Biochemist: This site mixes greasy isoleucine and leucine side chains with charged glutamates, lysines and arginines, so a binder must cover hydrocarbon without stranding charges. The target is a pyridoxamine 5'-phosphate oxidase N-terminal domain-containing protein from Nitrososphaerota, and the binder is an antibody Fv.

Target sequence: MVQIKEDIIRLIIKQEHVVLVGSVSADGIPNISPRYVLGILENEKLLFADAFENKTFHNINAWPKVTAAVFDRDTQGGYQLKGDAEGQSDPKLISQAETRLKEFGIYEKPKKVWTLVVKEIFSLEPSAKSRYPFSPYYR

Starting design: VH: QVQLVQSGAEVKKPGASVKVSCKASGYTSGLRYANWVRQAPGQGLEWMGDIDVEDGDTQYDKKFQGRVTMTRDTSISTAYMELSRLRSDDTAVYYCARPFVTRGRPFKMEVWGQGTTVTVSS VL: DIQMTQSPSFLSASVGDRVTITCRASQGFSMYLAWYQQKPEKAPKRLIYAIAKLDSGVPSRFSGSGSGTEFTLTISSLQPEDFATYYCQQYFSAPYTFGQGTKLEIK

Structure prediction before any mutation:
């Protein structure tokens, strides 16, 4: 497993705990939706939740490959964290997730609590070849 | 603008109970949790527990389990902490503290009461 | 339960100094770490939440950092009003424990 370093954690906090979660349907159709990062476990896993049976919920149940992206417009840099989403059934972790959702003003009980088990991390930095202010890439 | 006002100082005998109140005034719609923290003379801060004042859910430190009860009355914007079977080592200042929760920015501010001194002596 | 241990317990410094206070956690966590300032006879005041986010009205000379088991509070240029006792708190997992405190005294 890959360690989530302090500068990534700091950026997530700077972006008010929001990451963009990418998932893929069984038919290969991508979906992107925002999620609150409800916790970071052992610096290896992102905790997040689905309040509804939405596209992200269905995509992850069918195919657990997920990416989470965070970007800082001020520095024009960011990170993409890729890995597998694992459903959580531990009552303590579910209760913790519910508590954190309430702290963001979300009072609905989650349909699913996930951890993204991070396998790869990519830096998103502007290319010297780009003529636009934003050109995210990383090999 | 938002204030937490706690009940006044109390002197109790060992074995008694104390109930401390924490009333929110001003614009209170962003206040949700009430945390209770105590501080014995010359000592550090000790978290006792919290209550979600909307649904009444509580969490207590196991150190106080069975002796502490946290409640609220939403009609008067007041949270309560009751500690029973008092001992001399329960002598402390008892604080309430409440985070101000707003949509999308839940952690910007935390409001503290002035503290309530509870003295337990024979 | 997660225990928080601060170092140093006491710190003597001069106005203008850069000071660093460290908290170590008995178990690794992130995100849910706060720093408090307390002056004698006063309620604590939260300075920092979420490791590094400044509370409303807190001067930019205060900063926080860390992850896992080690967290720091830094005051970049100490001011006369900064002489107080400082506490860290983890609010990741109940009970939401405080460190034992660091008393910062004027030299």
């Amino acid at each position: 497993m890959v360690q989530i370093k302090e500068d990534i954690i700091r950026l997530i906090i700077k972006q008010e705990h929001v990451v963009l979660v990418g998932s893929v349907s069984a038919d290969g159709i991508p979906n992107i939706s925002p999620r609150y990062v409800l916790g970071i476990l052992e610096n290896e896993k992102l905790l997040f939740a689905d309040a509804f049976e939405n596209k992200t919920f269905h995509n992850i149940n069918a195919w657990p490959k997920v990416t989470a992206a965070v970007f800082d417009r001020d520095t024009q840099g960011g990170y993409q964290l890729k890995g597998d989403a694992e459903g959580q059934s531990d009552p303590k972790l579910i209760s913790q997730a519910e508590t954190r959702l309430k702290e963001f003003g979300i009072y609905e009980k989650p349909k699913k609590v996930w951890t993204l088990v991070v396998k790869e991390i990519f830096s998103l930095e502007p290319s010297a070849k780009s003529r636009y202010p934003f050109s995210p890439y990383y090999r | 603008q938002v204030q937490l006002v706690q009940s006044g100082a109390e002197v109790k005998k060992p074995g008694a109970s104390v109930k401390v109140s924490c009333k929110a005034s001003g614009y209170t719609s962003g206040l949700r949790y009430a945390n209770w923290v105590r501080q014995a003379p010359g000592q550090g801060l000790e978290w006792m527990g919290d209550i979600d004042v909307e649904d009444g859910d509580t969490q207590y430190d196991k150190k106080f389990q069975g002796r502490v009860t946290m409640t609220r009355d939403t009609s008067i914007s007041t949270a309560y902490m009751e500690l029973s079977r008092l001992r001399s080592d329960d002598t402390a200042v008892y604080y309430c503290a409440r985070p101000f929760v707003t949509r999308g920015r839940p952690f910007k501010m935390e409001v503290w009461g002035q503290g309530t001194t509870v003295t337990v002596s024979s | 339960d997660i225990q928080m241990t601060q170092s140093p317990s006491f710190l003597s410094a001069s106005v203008g100094d850069r000071v660093t206070i460290t908290c170590r956690a008995s178990q690794g966590f992130s995100m849910y770490l706060a720093w408090y300032q307390q002056k004698p006879e006063k309620a604590p005041k939260r300075l920092i939440y979420a490791i590094a986010k400044l509370d409303s009205g807190v001067p930019s000379r205060f900063s926080g950092s860390g992850s896992g088991t080690e967290f720091t509070l830094t005051i970049s240029s100490l001011q006369p009003e900064d002489f107080a006792t400082y506490y860290c708190q983890q609010y990741f997992s109940a009970p939401y424990t405080f460190g034992q405190g660091t008393k910062l005294e004027i030299k």

Structural biologist: All the structures and outcomes we discuss are computed, and none is measured. Numbering is sequential along each chain, not by an antibody scheme. Binder residues are marked heavy or light, and the rest belong to the target.

Biochemist: The first trial is light A52F, in CDR-L2. What happens?

Structural biologist: The alanine only grazes target R10. The substitution is predicted to strengthen binding greatly, and this design becomes the parent, the best so far, on which further trials build. The phenylalanine lies against E6, I9, R10 and I13 of a target helix, probably burying surface that a methyl group cannot reach. Light S30 also gains a backbone hydrogen bond with target I40.

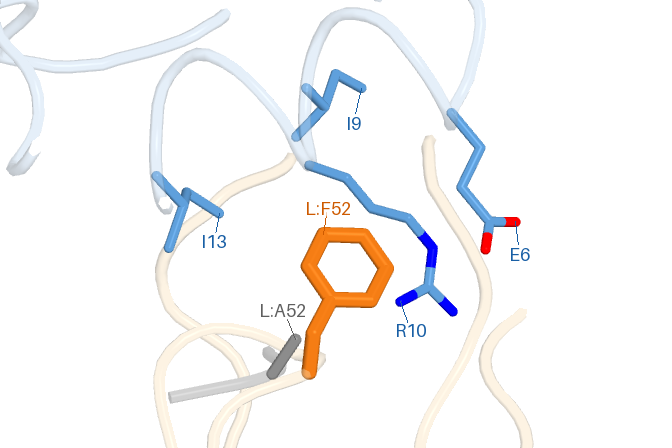
Light A52F, with the old side chain gray, the new one orange, and target E6, I9, R10 and I13 blue. Each close-up shows one of several predicted models, with close polar atoms joined by dashes; the text counts only contacts that most of the models share.

Biochemist: What about heavy G104M, in CDR-H3?

Structural biologist: The glycine brushes target E16, Y36 and F104. Predicted binding is essentially unchanged, and the parent stays. Methionine finds no stable partner, while heavy V101 and P106 lose some packing, apparently at little cost.

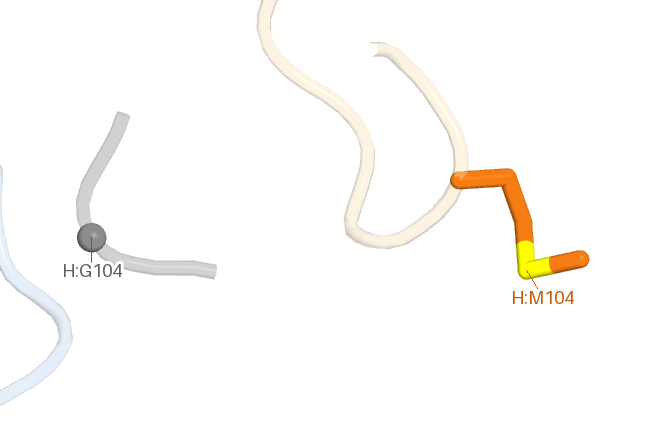
Heavy G104M, with the old binder laid onto the new pose and no target residue close enough to draw.

Biochemist: And light F92I, in CDR-L3?

Structural biologist: The phenylalanine rests on target L41 and Q96, and its backbone hydrogen-bonds to Q96. The variant is predicted to bind more weakly. Isoleucine makes only a backbone hydrogen bond to R100, and light-chain hydrogen bonds to I40 and N43 disappear. The shorter, branched side chain probably cannot span the gap between strand and helix.

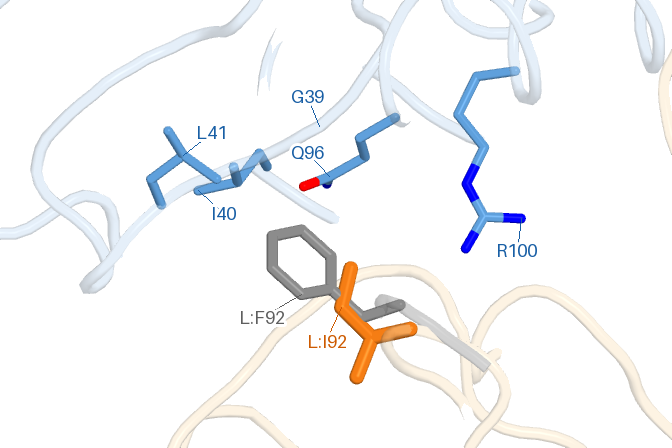
Light F92I beside target G39, I40, L41, Q96 and R100.

Biochemist: Back in CDR-L2, what does light F52N do?

Structural biologist: It replaces the ring covering target E6, I9, R10 and I13, and is predicted to be very harmful. The binder cannot be placed reliably, so there are no new contacts to interpret. A small polar amide presumably suits that patch poorly.

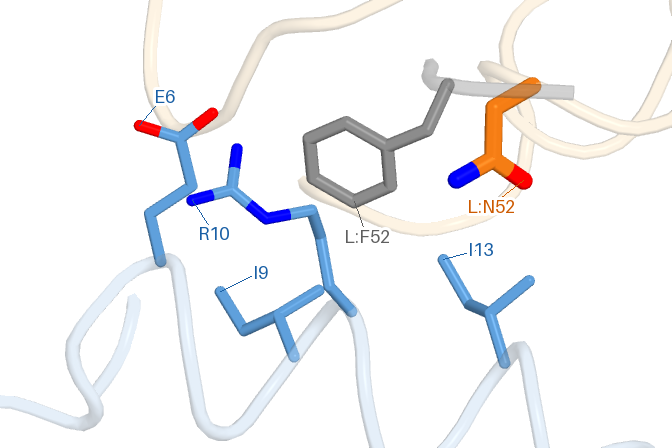
Light F52N with target E6, I9, R10 and I13.

Biochemist: How does light F52S compare with the parent?

Structural biologist: The same ring leaves the same helix, and this is predicted to diminish binding sharply. Serine scarcely reaches R10 and I13, and light S30 and A50 lose their contacts with target I40 and I13, respectively. As with alanine, the likely trouble is too little nonpolar bulk.

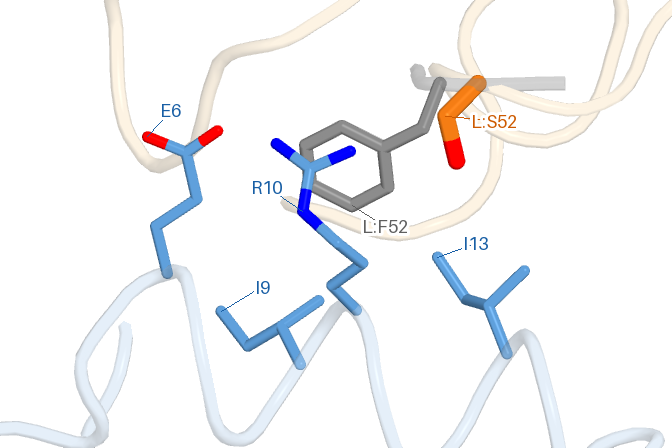
Light F52S with target E6, I9, R10 and I13.

Biochemist: Suppose we take heavy Y33F/light F52N together?

Structural biologist: The tyrosine, in CDR-H1, skims target T99, K102 and E103, while light F52 covers its helical patch. The pair is far inferior by the score. Heavy F33 settles against K102 and E103, but light N52 hardly meets R10 and I13. Given its effect alone, the asparagine is the probable cause.

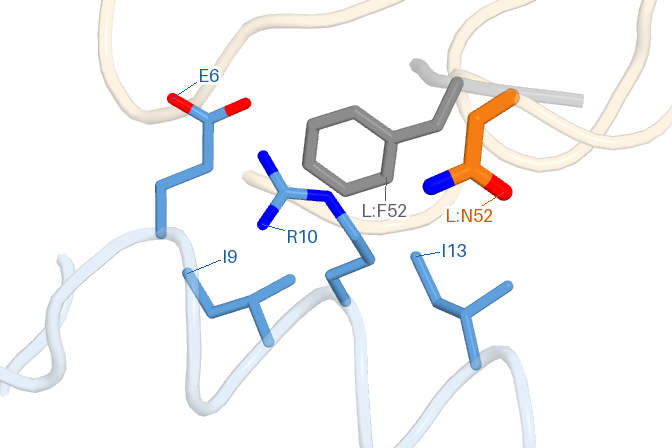
Light F52N from the paired substitution, with target E6, I9, R10 and I13.

Biochemist: What comes of heavy Y33F/F107P?

Structural biologist: The tyrosine has those same glancing contacts, and heavy F107, in CDR-H3, leans on target E103. This pair is predicted to boost binding and becomes the parent. Heavy F33 packs against K102 and E103, and the proline keeps the E103 contact. The heavy G104 backbone gains hydrogen bonds to target Y36 and F104, although light K53 loses its salt bridge with E16. Dropping the hydroxyl may let the ring sit closer, and proline may stiffen the loop, but neither substitution is tested alone.

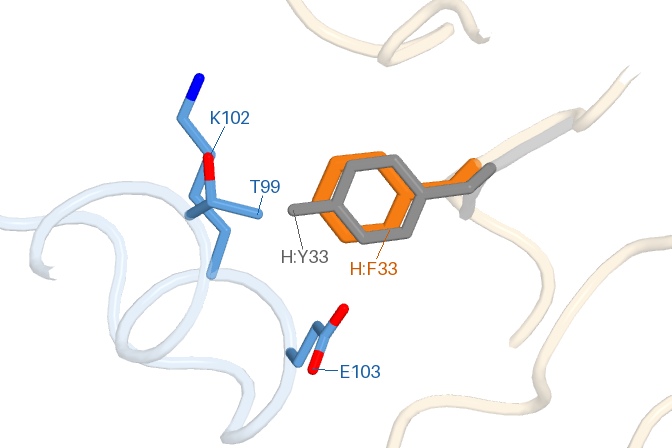
Heavy Y33F beside target T99, K102 and E103.

Biochemist: How about light A94R, in CDR-L3?

Structural biologist: The alanine is just within reach of target K92. With arginine the design is predicted to bind more tightly, making it the new parent. The long side chain lies along T99 and hydrogen-bonds to it, and heavy F33 now packs there too. Those gains seem to outweigh a lost salt bridge between heavy D57 and target K102.

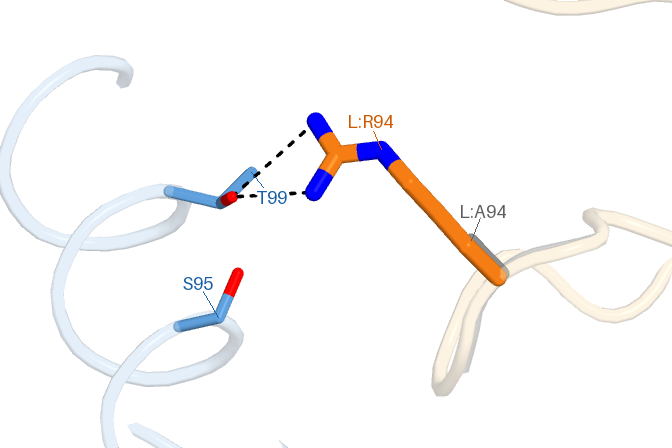
Light A94R beside target S95 and T99.

Biochemist: And heavy P107F/light F52I?

Structural biologist: The proline touches target E103, and the light-chain ring covers E6, I9, R10 and I13. Replacing both is predicted to weaken binding. Heavy F107 makes no lasting contact, light I52 reaches only R10 and I13, and heavy R105 loses its salt bridge with E16. A looser loop or reduced helix coverage could be responsible, and this trial cannot separate them.

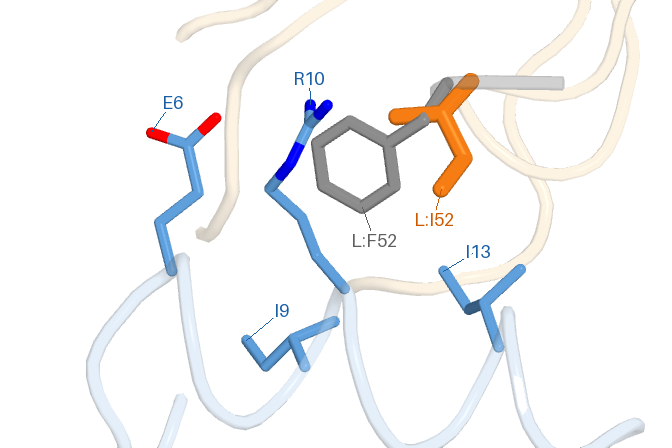
Light F52I with target E6, I9, R10 and I13.

Biochemist: What does heavy R105G do in CDR-H3?

Structural biologist: The arginine lies against target E16 and forms a salt bridge with it. Its removal is predicted to be harmless, though no gain, so the parent stays. Glycine makes a backbone hydrogen bond with target F104, which heavy P107 now also touches, perhaps offsetting the lost charge pair.

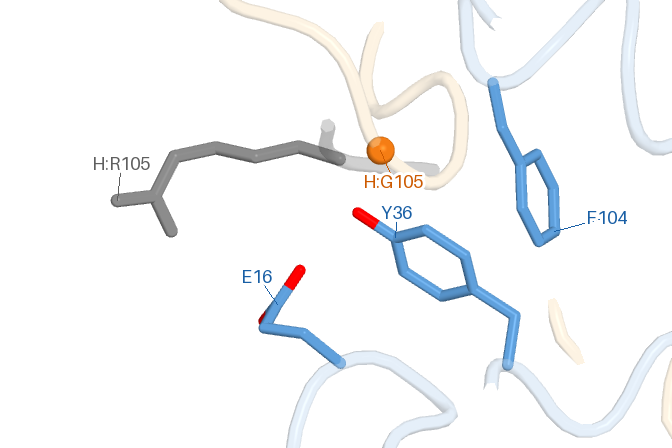
Heavy R105G with target E16, Y36 and F104.

Biochemist: What happens with light S93D, in CDR-L3?

Structural biologist: The serine lightly brushes target K92 and Q96. The variant is level with the parent by the score and is not kept. Aspartate forms a salt bridge with K92 and a hydrogen bond to Q96, but light S30 and G64 lose backbone hydrogen bonds. Those losses, or the cost of stripping water from the charges, may cancel the gain.

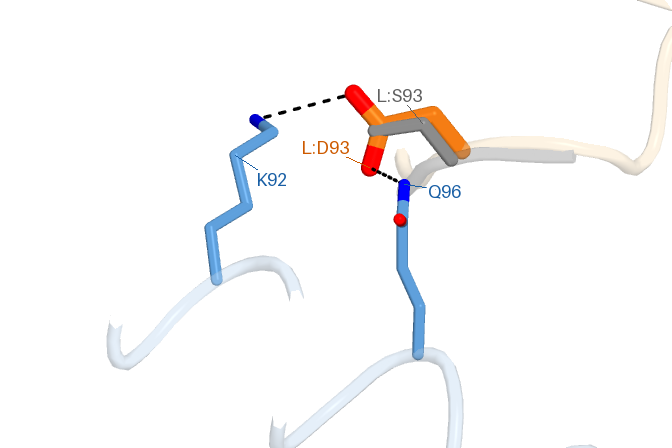
Light S93D beside target K92 and Q96.

Biochemist: And heavy K108R, in CDR-H3?

Structural biologist: The lysine forms a salt bridge with target E16. Predicted binding hardly moves, and the parent stands. Arginine only grazes E16, which suggests that this bridge contributes little.

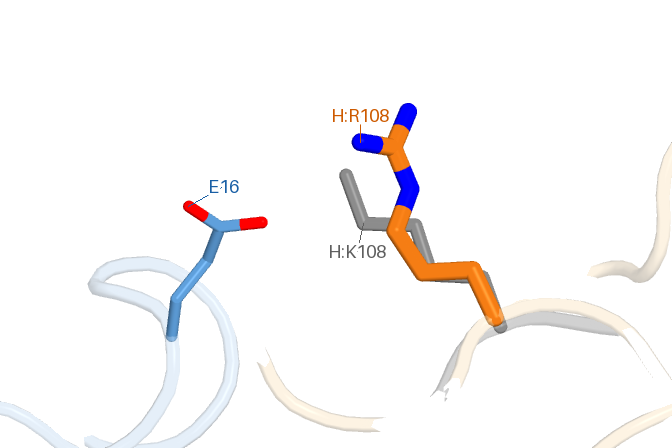
Heavy K108R with target E16.

Biochemist: How does heavy P106S/light M31F fare?

Structural biologist: The CDR-H3 proline sits on target E16, H17 and F104, and the CDR-L1 methionine on H17, V37, G39 and I40. The combination is predicted to be harmful. Serine offers only a backbone hydrogen bond to E16. Phenylalanine keeps the methionine's partners and adds I9, I12, I13 and L38, yet hydrogen bonds to target Y36 and I40 vanish elsewhere. The ring may crowd its neighbours, or the loop may miss its proline. Either way, wider contact need not mean a better fit.

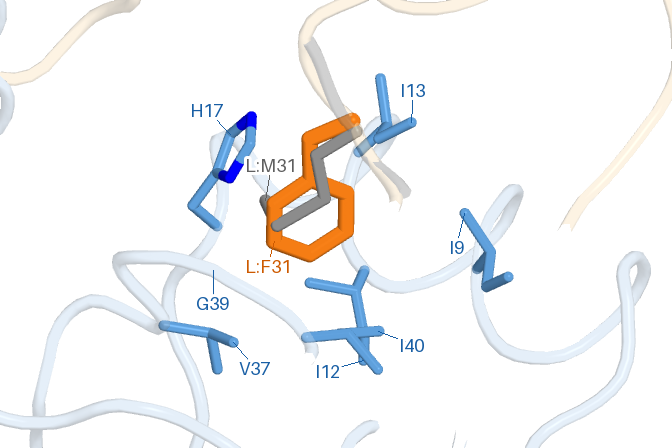
Light M31F among target I9, I12, I13, H17, V37, G39 and I40.

Biochemist: What about light F52L/S93D?

Structural biologist: The ring spans target E6, I9, R10 and I13, and the serine skims K92 and Q96. Together the substitutions are predicted to be neutral, so the parent stays. Leucine packs against R10 and I13, and aspartate again engages K92 and Q96. Since light S93D alone changes little, leucine seems an adequate stand-in for the ring, at least in this pairing.

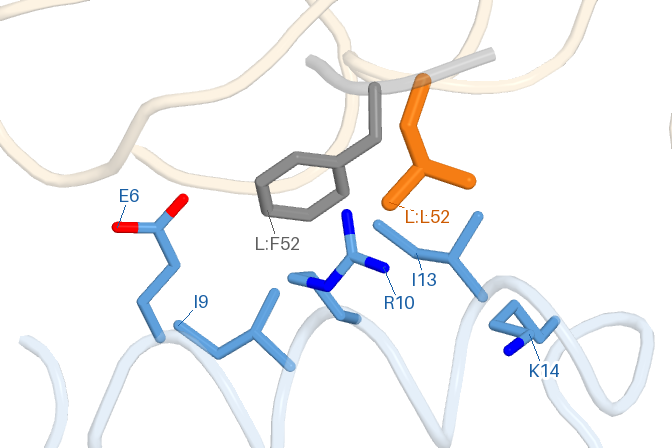
Light F52L with target E6, I9, R10, I13 and K14.

Biochemist: Which design is best overall?

Structural biologist: The one carrying heavy Y33F/F107P and light A52F/A94R. It is predicted to bind far more tightly than the start, and its interface is modelled with confidence.

Final design: VH: QVQLVQSGAEVKKPGASVKVSCKASGYTSGLRFANWVRQAPGQGLEWMGDIDVEDGDTQYDKKFQGRVTMTRDTSISTAYMELSRLRSDDTAVYYCARPFVTRGRPPKMEVWGQGTTVTVSS VL: DIQMTQSPSFLSASVGDRVTITCRASQGFSMYLAWYQQKPEKAPKRLIYAIFKLDSGVPSRFSGSGSGTEFTLTISSLQPEDFATYYCQQYFSRPYTFGQGTKLEIK

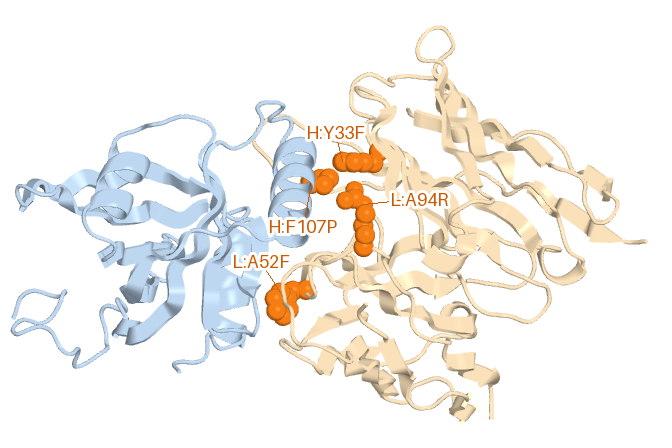
The whole final complex, with the target pale blue, the binder pale orange, and side chains that differ from the start as orange spheres.

Biochemist: So what does this target want from a binder?

Structural biologist: Above all, the predictions favor a large hydrophobic side chain at light 52, against the helix bearing target R10 and I13. Phenylalanine has the clearest support, and leucine may serve. They also favor phenylalanine over isoleucine at light 92, across L41 and Q96, and arginine at light 94, reaching T99. Heavy F33 and P107 are favored as a pair, around target K102 and E103.

They argue against small or polar residues at light 52, and against the combinations heavy P107F/light F52I and heavy P106S/light M31F. Heavy 104, 105 and 108 and light 93 tolerate the substitutions tried, so gaining or losing a salt bridge at target K92 or E16 appears to matter less than well-fitted packing.